# Mutating a helical minibinder against a DUF3718 protein

The target is a DUF3718 domain-containing protein from Pseudoalteromonas, possibly a single domain of it: MKVLSFMFVLFLCFNADASGTVKTKIKSLWVNDLGADVVYLEPETPFQSVCNSNGSKYFIIHLDRKNMSEVYSMALAAYMSDMEVNVGGKNECSGTNEVLRYMYLKR

The starting design is a 76-residue minibinder with three helices: MSESEERMEEKLEEQLNGLKSLRAKERALRNALRFLEGDIRSNPSPTYELAYRIARSFYRSVKREIRRRRRRRRRR

Co-folded model of the target and the binder:
Amino acid sequence: MKVLSFMFVLFLCFNADASGTVKTKIKSLWVNDLGADVVYLEPETPFQSVCNSNGSKYFIIHLDRKNMSEVYSMALAAYMSDMEVNVGGKNECSGTNEVLRYMYLKR
Amino acid sequence: MSESEERMEEKLEEQLNGLKSLRAKERALRNALRFLEGDIRSNPSPTYELAYRIARSFYRSVKREIRRRRRRRRRR
Repeated sequence: MKVLSFMFVLFLCFNADASGTVKTKIKSLWVNDLGADVVYLEPETPFQSVCNSNGSKYFIIHLDRKNMSEVYSMALAAYMSDMEVNVGGKNECSGTNEVLRYMYLKR
Repeated sequence: MSESEERMEEKLEEQLNGLKSLRAKERALRNALRFLEGDIRSNPSPTYELAYRIARSFYRSVKREIRRRRRRRRRR
């Protein structure tokens, strides 16, 4: 019983370190072009993240990384047309926010 | 102008105002148009078509300003 509970708790903690895919409309999109080339993408509600135990507010898009300018343009298109997006994190933190790994539009 | 169209314009303007260079605006708009065009082809929608028209209008305006600044620089 105690061994099974311990293994179950470890399994839950291990899964809690991954953000998974967040399906959401974009509540806000913020561009910071002041030398960092960063976009802040806010889902409708805070999402579970290793970067903040109370949930992260933003995914961070580093525009200078491979494919990220394309990802930002997808986010822009979805934001203005109120599309749902699917967003995954990289388990990399920028303060209390998680760096975006991927995004795709729901079909 | 509909409320939906006004909202789309506001969202797009907000984003472009956050991009400091005309080249950044042009790049963002060009790529956004490609995504909207792709979505229109696979899943046609009046909403996506409206978003495409609005983005194209801003894109043409940005390109016009880029060309205007190039002409001024060449004269000097």

The site centers on a target helix that carries polar E70 and S73 alongside the largely hydrophobic Y72, M74, L76, A77, Y79 and M80. Target strand residues L29 and V31 and loop residue D33 extend this surface. All structures and binding outcomes described here come from computation, and none has been measured.

Each round mutates the parent, the best design so far. Residues belong to the binder unless identified as the target's.

## Round 1: K11A + Q15N + S21E + S42V

K11 lies against target Y79 and M80 and hydrogen-bonds to the former's backbone. Q15 contacts target L29, L76 and Y79, with hydrogen bonds to target Y72 and the target L29 backbone. S21 has no steady partner, and S42 grazes target R107.

The variant comes out far behind in the prediction and has no reliable binding pose. Shortening two well-connected side chains, K11 and Q15, is a plausible cause, although the four mutations cannot be separated.

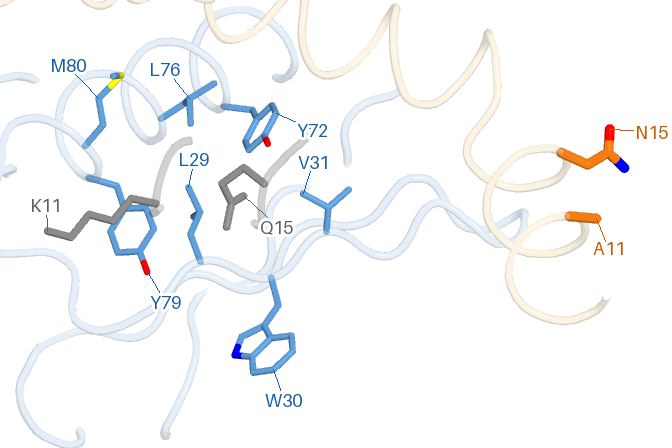
Q15N and K11A are overlaid on the parent's pose, with old side chains in gray, new ones in orange, and target residues including L29, Y72 and Y79 in blue. Dashes in these pictures mark polar contacts in a single prediction; the text counts only contacts that most of the models share.

## Round 2: E14N + Q15A + A24L + A32F

Q15 again gives up its hydrogen-bonding side chain. Of the others, E14 grazes target Y79, A24 has no steady contact, and A32 only just reaches target S73, L76 and A77.

Together these mutations are predicted to boost binding, and all four enter the new parent. F32 spreads across target S73, L76, A77 and M80, while L24 meets target D37. A15 rests on target L29, which N14 brushes. The phenyl ring may fill hydrophobic space that alanine leaves empty, offsetting contacts lost by L12, N31 and L36, but its contribution is not isolated.

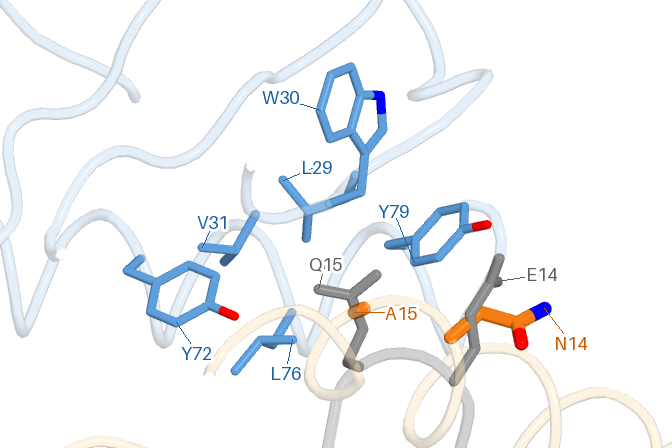
Q15A and E14N are shown beside target L29, Y72, L76 and Y79.

## Round 3: A28I

In helix 2, A28 sits against target Y72. Replacing it with isoleucine is predicted to diminish binding sharply.

I28 keeps that contact and adds a backbone hydrogen bond with target S73. However, F32 and F35 lose their packing against target S73, and Y48 leaves target A77. In this parent, the branched side chain may disturb how helix 2 settles on the site.

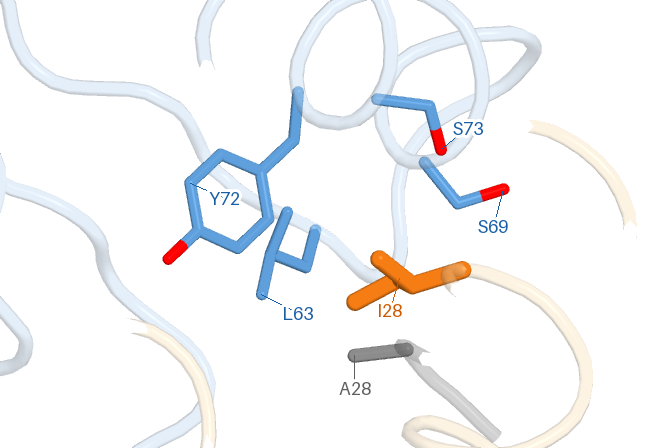
A28I appears with target L63, S69, Y72 and S73.

## Round 4: L12M + A15D + L19Q + F35W

All four original residues make contact: L12 with target M80, A15 with target L29, L19 with target V31, and F35 with target S73, M74 and A77.

The prediction puts this variant far behind, with no dependable pose. D15 and Q19 would bring charged or polar groups against hydrocarbon, a likely penalty because they must shed water to fit. The other two mutations may also contribute.

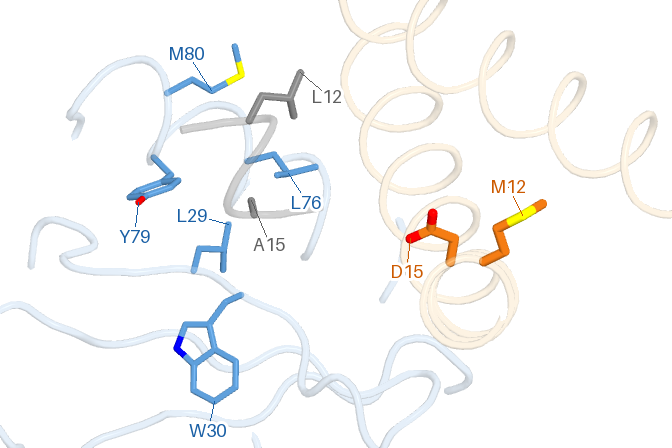
A15D and L12M are superimposed on the parent's pose near target L29, L76 and M80.

## Round 5: L12P

L12, within helix 1, touches target M80. Proline here is predicted to diminish binding greatly, and the binder can no longer be placed with confidence.

Proline lacks the backbone amide hydrogen that a helix needs. It probably distorts the segment that presents M8 and K11, besides removing the leucine's own contact.

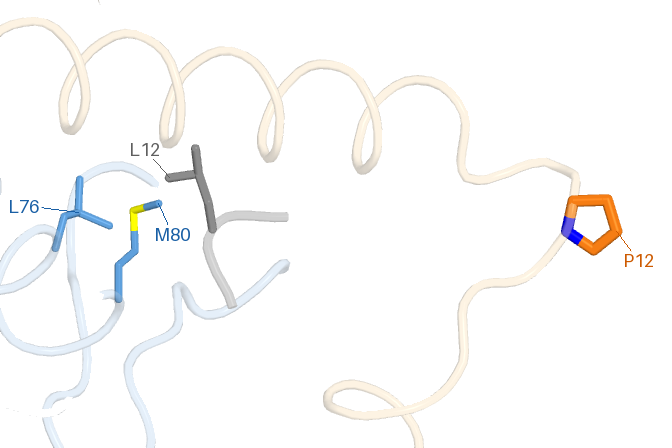
L12P is laid onto the parent's pose beside target L76 and M80.

## Round 6: A15L

A15 in helix 1 rests against target L29. The leucine variant comes out far behind in the prediction.

L15 reaches target L29 and Y72, and L12 gains target L76, but A51 and I54 both lose target M80. Fitting the branched side chain may pull helix 3 from its partner, so a local gain can carry a distant cost.

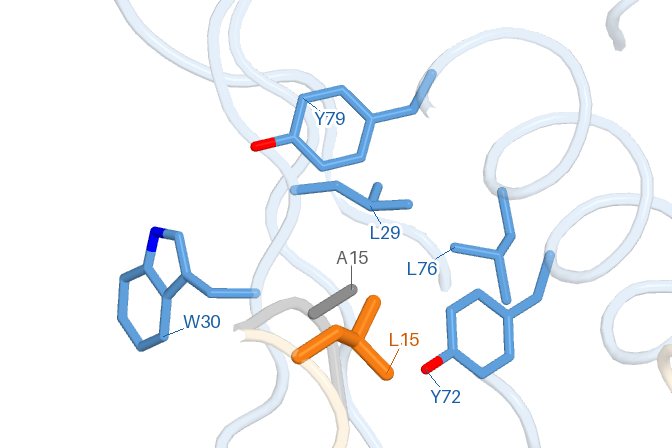
A15L is shown among target L29, Y72, L76 and Y79.

## Round 7: N31D

N31 in helix 2 makes a backbone hydrogen bond with target S73. With aspartate in its place, the design comes out ahead in the prediction and becomes the parent.

D31 hydrogen-bonds to target S69, and N43 gains a backbone hydrogen bond with target R107. Aspartate is about the size of asparagine, and its carboxylate is a strong acceptor that plausibly suits this polar end of the target helix.

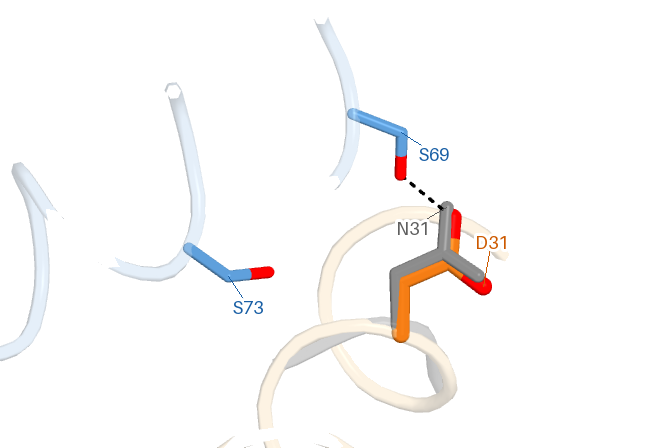
N31D appears next to target S69 and S73.

## Round 8: K20R + T47F

Loop residue K20 lies against target D33, and T47 in helix 3 touches target S81. A large drop in binding is predicted for the pair.

R20 forms a backbone hydrogen bond with target D33 and touches target L34, while F47 covers target A77, M80 and S81. Meanwhile N43 loses target R107 and Y48 loses target A77. The new ring may displace its neighbor, though R20 could share the blame.

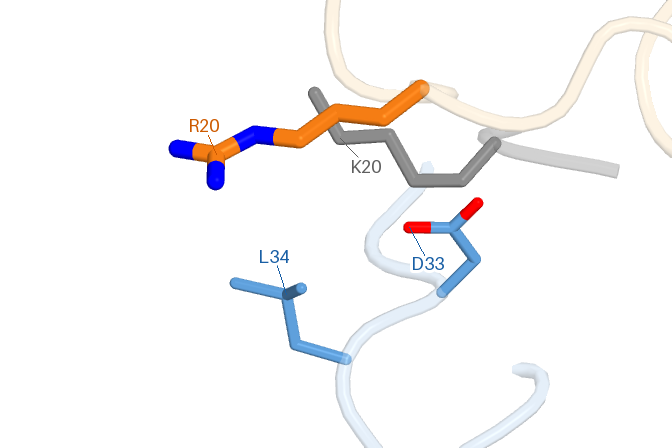
K20R is drawn with target D33 and L34.

## Round 9: L24Y + S45T

In this parent, L24 only brushes target D37, and loop residue S45 grazes target R107. The double mutant falls far behind in the prediction.

Y24 lies against target D37, but T45 has no steady partner and N43 loses both its packing and its hydrogen bond with target R107. A β-branched threonine could reshape that loop, although the tyrosine's effect cannot be separated out.

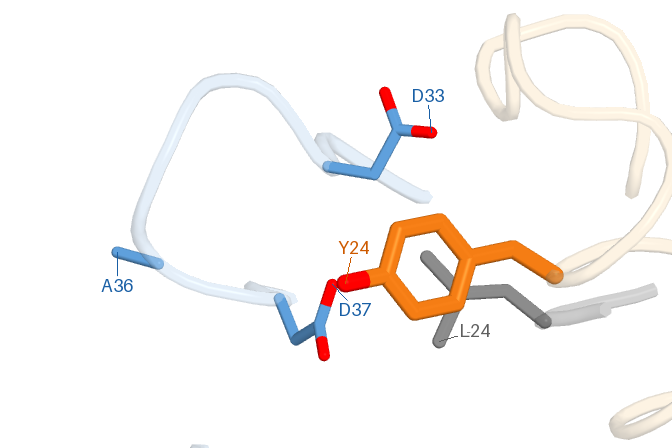
L24Y is shown near target D33, A36 and D37.

## Round 10: R7V + N14F

In helix 1, R7 forms a salt bridge with target D82, and N14 lightly touches target L29. These mutations are predicted to diminish binding substantially.

F14 finds target W30 and Y79, but V7 makes no steady contact, and N43 loses its hydrogen bond to target R107. The added aromatic packing apparently fails to repay the lost polar interactions.

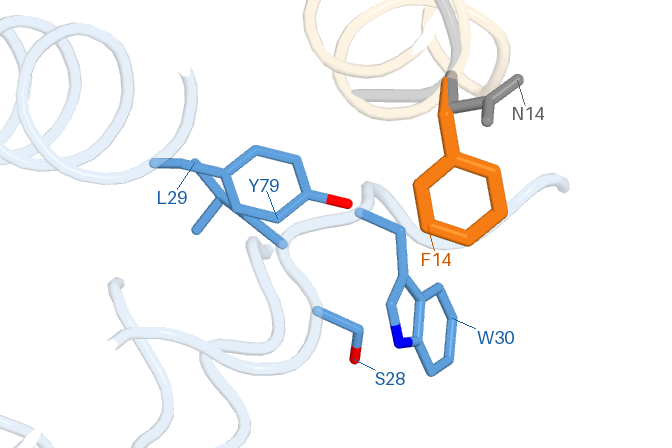
N14F appears beside target L29, W30 and Y79.

## Round 11: L16I + F32S + F35L + A51V

F32 and F35 together cover target S73, M74, L76, A77 and M80. A51 also touches target M80, while L16 grazes target Y72.

This combination comes out far behind in the prediction and yields no trustworthy pose. Removing both rings from the middle of the interface is the likeliest explanation, though the two β-branched replacements may also strain their helices.

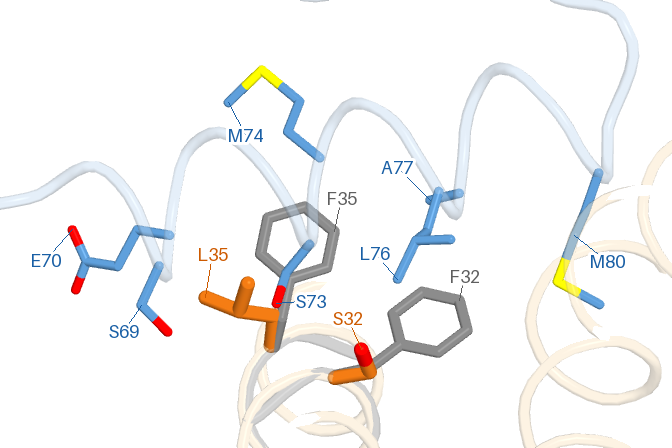
F32S and F35L are overlaid on the parent's pose against target S73, M74, L76, A77 and M80.

## Round 12: L19S

L19, in the loop after helix 1, contacts target V31. Serine is predicted to diminish binding severely, leaving the pose uncertain.

This single mutation shows how much the prediction depends on position 19. Leucine probably anchors the loop on the target strand through a hydrophobic contact that a small hydroxyl side chain cannot supply.

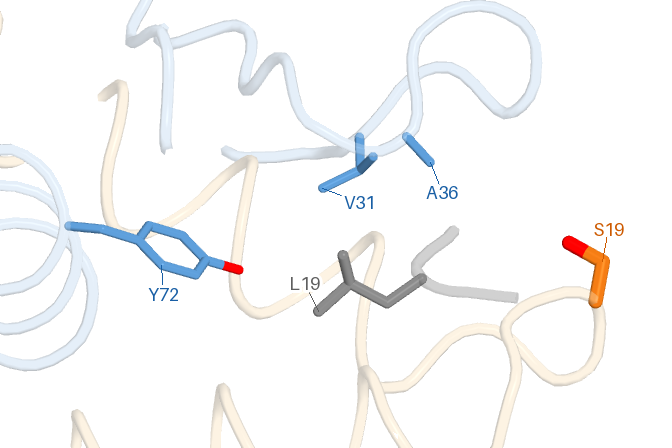
L19S is placed on the parent's pose near target V31, A36 and Y72.

## Round 13: K11R + N43L

K11 lies against target Y79 and hydrogen-bonds to its backbone. N43 has both packing and a backbone hydrogen bond with target R107. The prediction leaves the variant far behind its parent.

R11 keeps the lysine's interactions and adds target M80 and a salt bridge with target D82. L43, however, scarcely reaches target R107, and D39 loses its salt bridge to that arginine. The losses at this polar edge seem to outweigh the gains in helix 1.

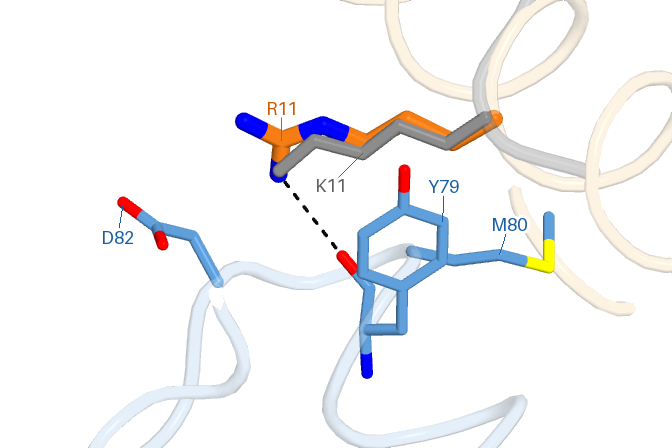
K11R is shown with target Y79, M80 and D82.

## Round 14: D31T + F32W + F35L + Y48T

D31 hydrogen-bonds to target S69, F32 and F35 cover the central target helix, and Y48 touches target A77 and R107. The set is predicted to diminish binding.

The binder shifts on the site. T31 meets target S73, W32 contacts target A77 and M80 and hydrogen-bonds to target S81, and L35 moves to target M83. T48 has no steady partner, and the D39 salt bridge disappears. Reshaping three aromatic residues at once probably spoils their joint fit.

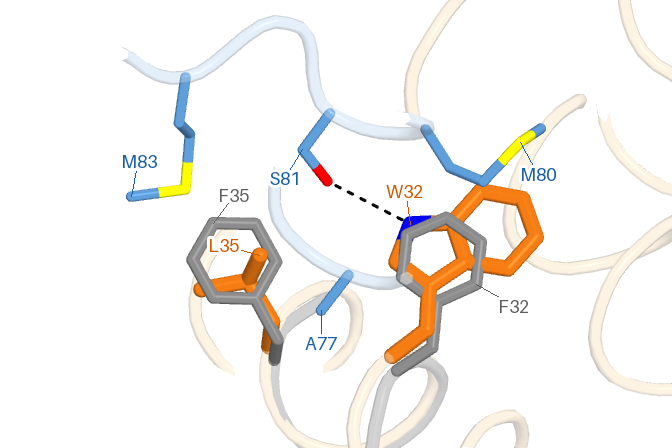
F32W and F35L appear near target A77, M80, S81 and M83, with the parent laid onto the new pose.

## Round 15: S45A + A51E

S45 grazes target R107, and A51 in helix 3 sits against target M80. This pair comes out far behind in the prediction.

E51 touches target A77 and M80 and hydrogen-bonds to target S81, while A45 makes no steady contact. F35 loses target A77, A15 loses target L29, and N43 loses its hydrogen bond. A likely cost is crowding a carboxylate into a mostly hydrophobic patch.

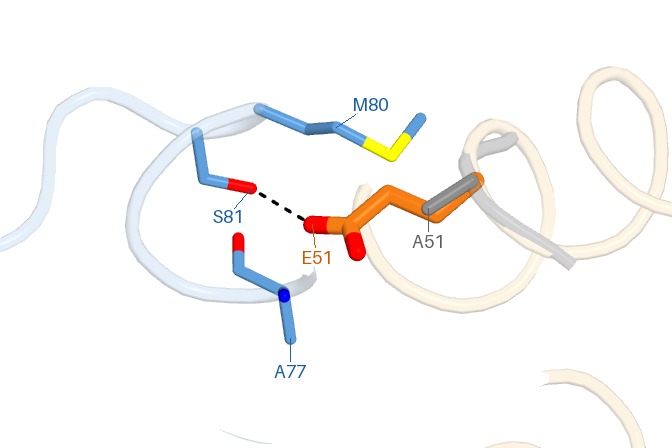
A51E is drawn against target A77, M80 and S81.

## Round 16: A28I + F35Y

A28 now only brushes target Y72, while F35 contacts target S73, M74 and A77. The two mutations are predicted to boost binding, and both are carried forward.

I28 rests against target Y72, and Y35 retains target S73 and M74, although A15 loses its packing. A28I alone is strongly disfavored in round 3, so its effect may depend on Y35 or the inherited D31, or Y35 may simply outweigh it. The contacts do not settle which.

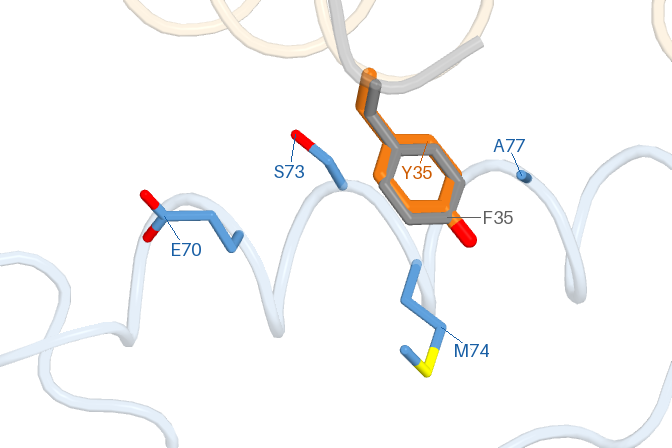
F35Y appears beside target E70, S73, M74 and A77.

## Round 17: I28F + D31S

I28 contacts target Y72, and D31 hydrogen-bonds to target S69. The variant comes out about level in the prediction, so the parent stays.

F28 reaches target V31, A36, L63 and Y72, whereas S31 only grazes target S69 and S73. Broader hydrophobic contact may balance the lost hydrogen bond. Position 28 appears to have room for a ring in this setting.

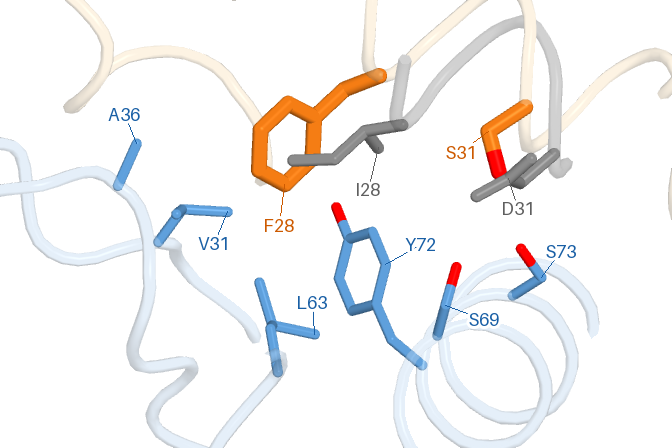
I28F and D31S are shown with target V31, A36, L63, S69, Y72 and S73.

## Round 18: Y35Q

Y35 lies across target S73 and M74. Glutamine at this position is predicted to diminish binding sharply.

Q35 keeps only target S73. D39 also loses its salt bridge with target R107, and Y48 loses target A77. A flexible amide seems unable to replace a ring that both covers the methionine and supports neighboring contacts.

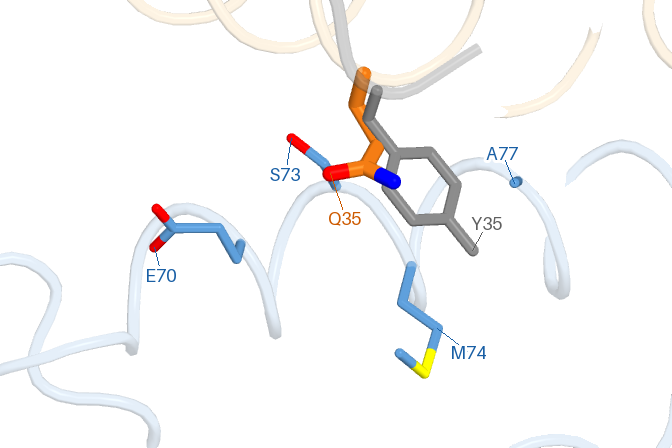
Y35Q is drawn near target E70, S73, M74 and A77.

## Round 19: M8I + L16I

In helix 1, M8 contacts target M80 and L16 grazes target Y72. The double mutant ends up far behind in the prediction.

I8 hardly reaches target M80, while I16 meets target L76. D31 loses its hydrogen bond to target S69 and approaches the like-charged target E70, and N43 and T47 lose packing. The β-branched residues may reseat helix 1 enough to disturb the rest of the interface.

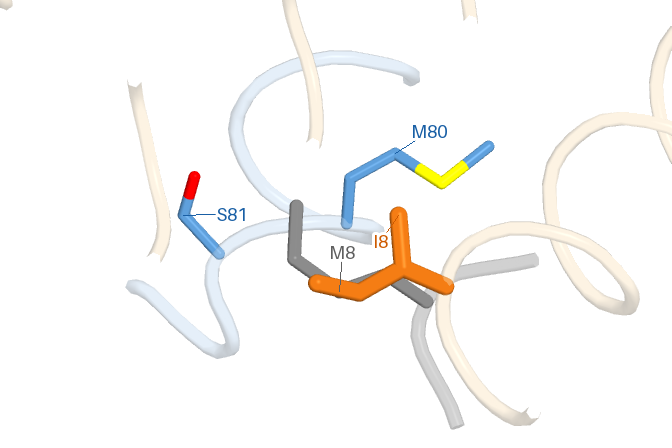
M8I appears with target M80 and S81.

## The final design

The best design is the round 16 variant, which comes out far ahead of the start in the prediction and has a confidently modelled interface. It carries E14N + Q15A + A24L + A28I + N31D + A32F + F35Y.

Its sequence is: MSESEERMEEKLENALNGLKSLRLKERILRDFLRYLEGDIRSNPSPTYELAYRIARSFYRSVKREIRRRRRRRRRR

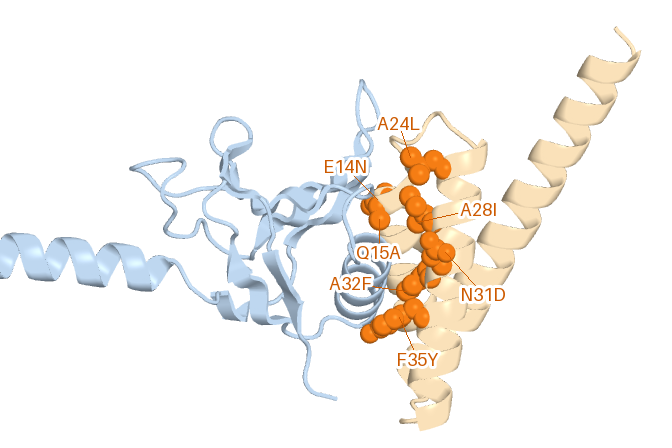
The final complex shows the target in pale blue and the binder in pale orange, with side chains that differ from the start as orange spheres.

## What this target wants from a binder

The predictions favor aromatic cover over the central target helix: F32 across target S73, L76, A77 and M80, tyrosine or phenylalanine at 35 over target M74, and Y48 beside target A77. Nonpolar M8, L12, A51 and I54 surround target M80, and K11 bonds to the backbone of target Y79. On the strand side, they favor leucine at 19 against target V31 and alanine over leucine at 15. A larger hydrophobic residue at 28 can meet target Y72, but its value depends on the accompanying mutations.

At the edges, the predictions favor polar partners: D31 for target S69, and D39 and N43 for target R107. Weakened contact with that arginine recurs among variants that fall behind.

Single mutations argue against proline at 12, serine at 19 and glutamine at 35. Combined mutations suggest, less firmly, avoiding negative charge at 15 or 51 and keeping the central rings together. Added contacts often accompany weaker predicted binding when established ones are lost, so each mutation is best judged across the whole interface.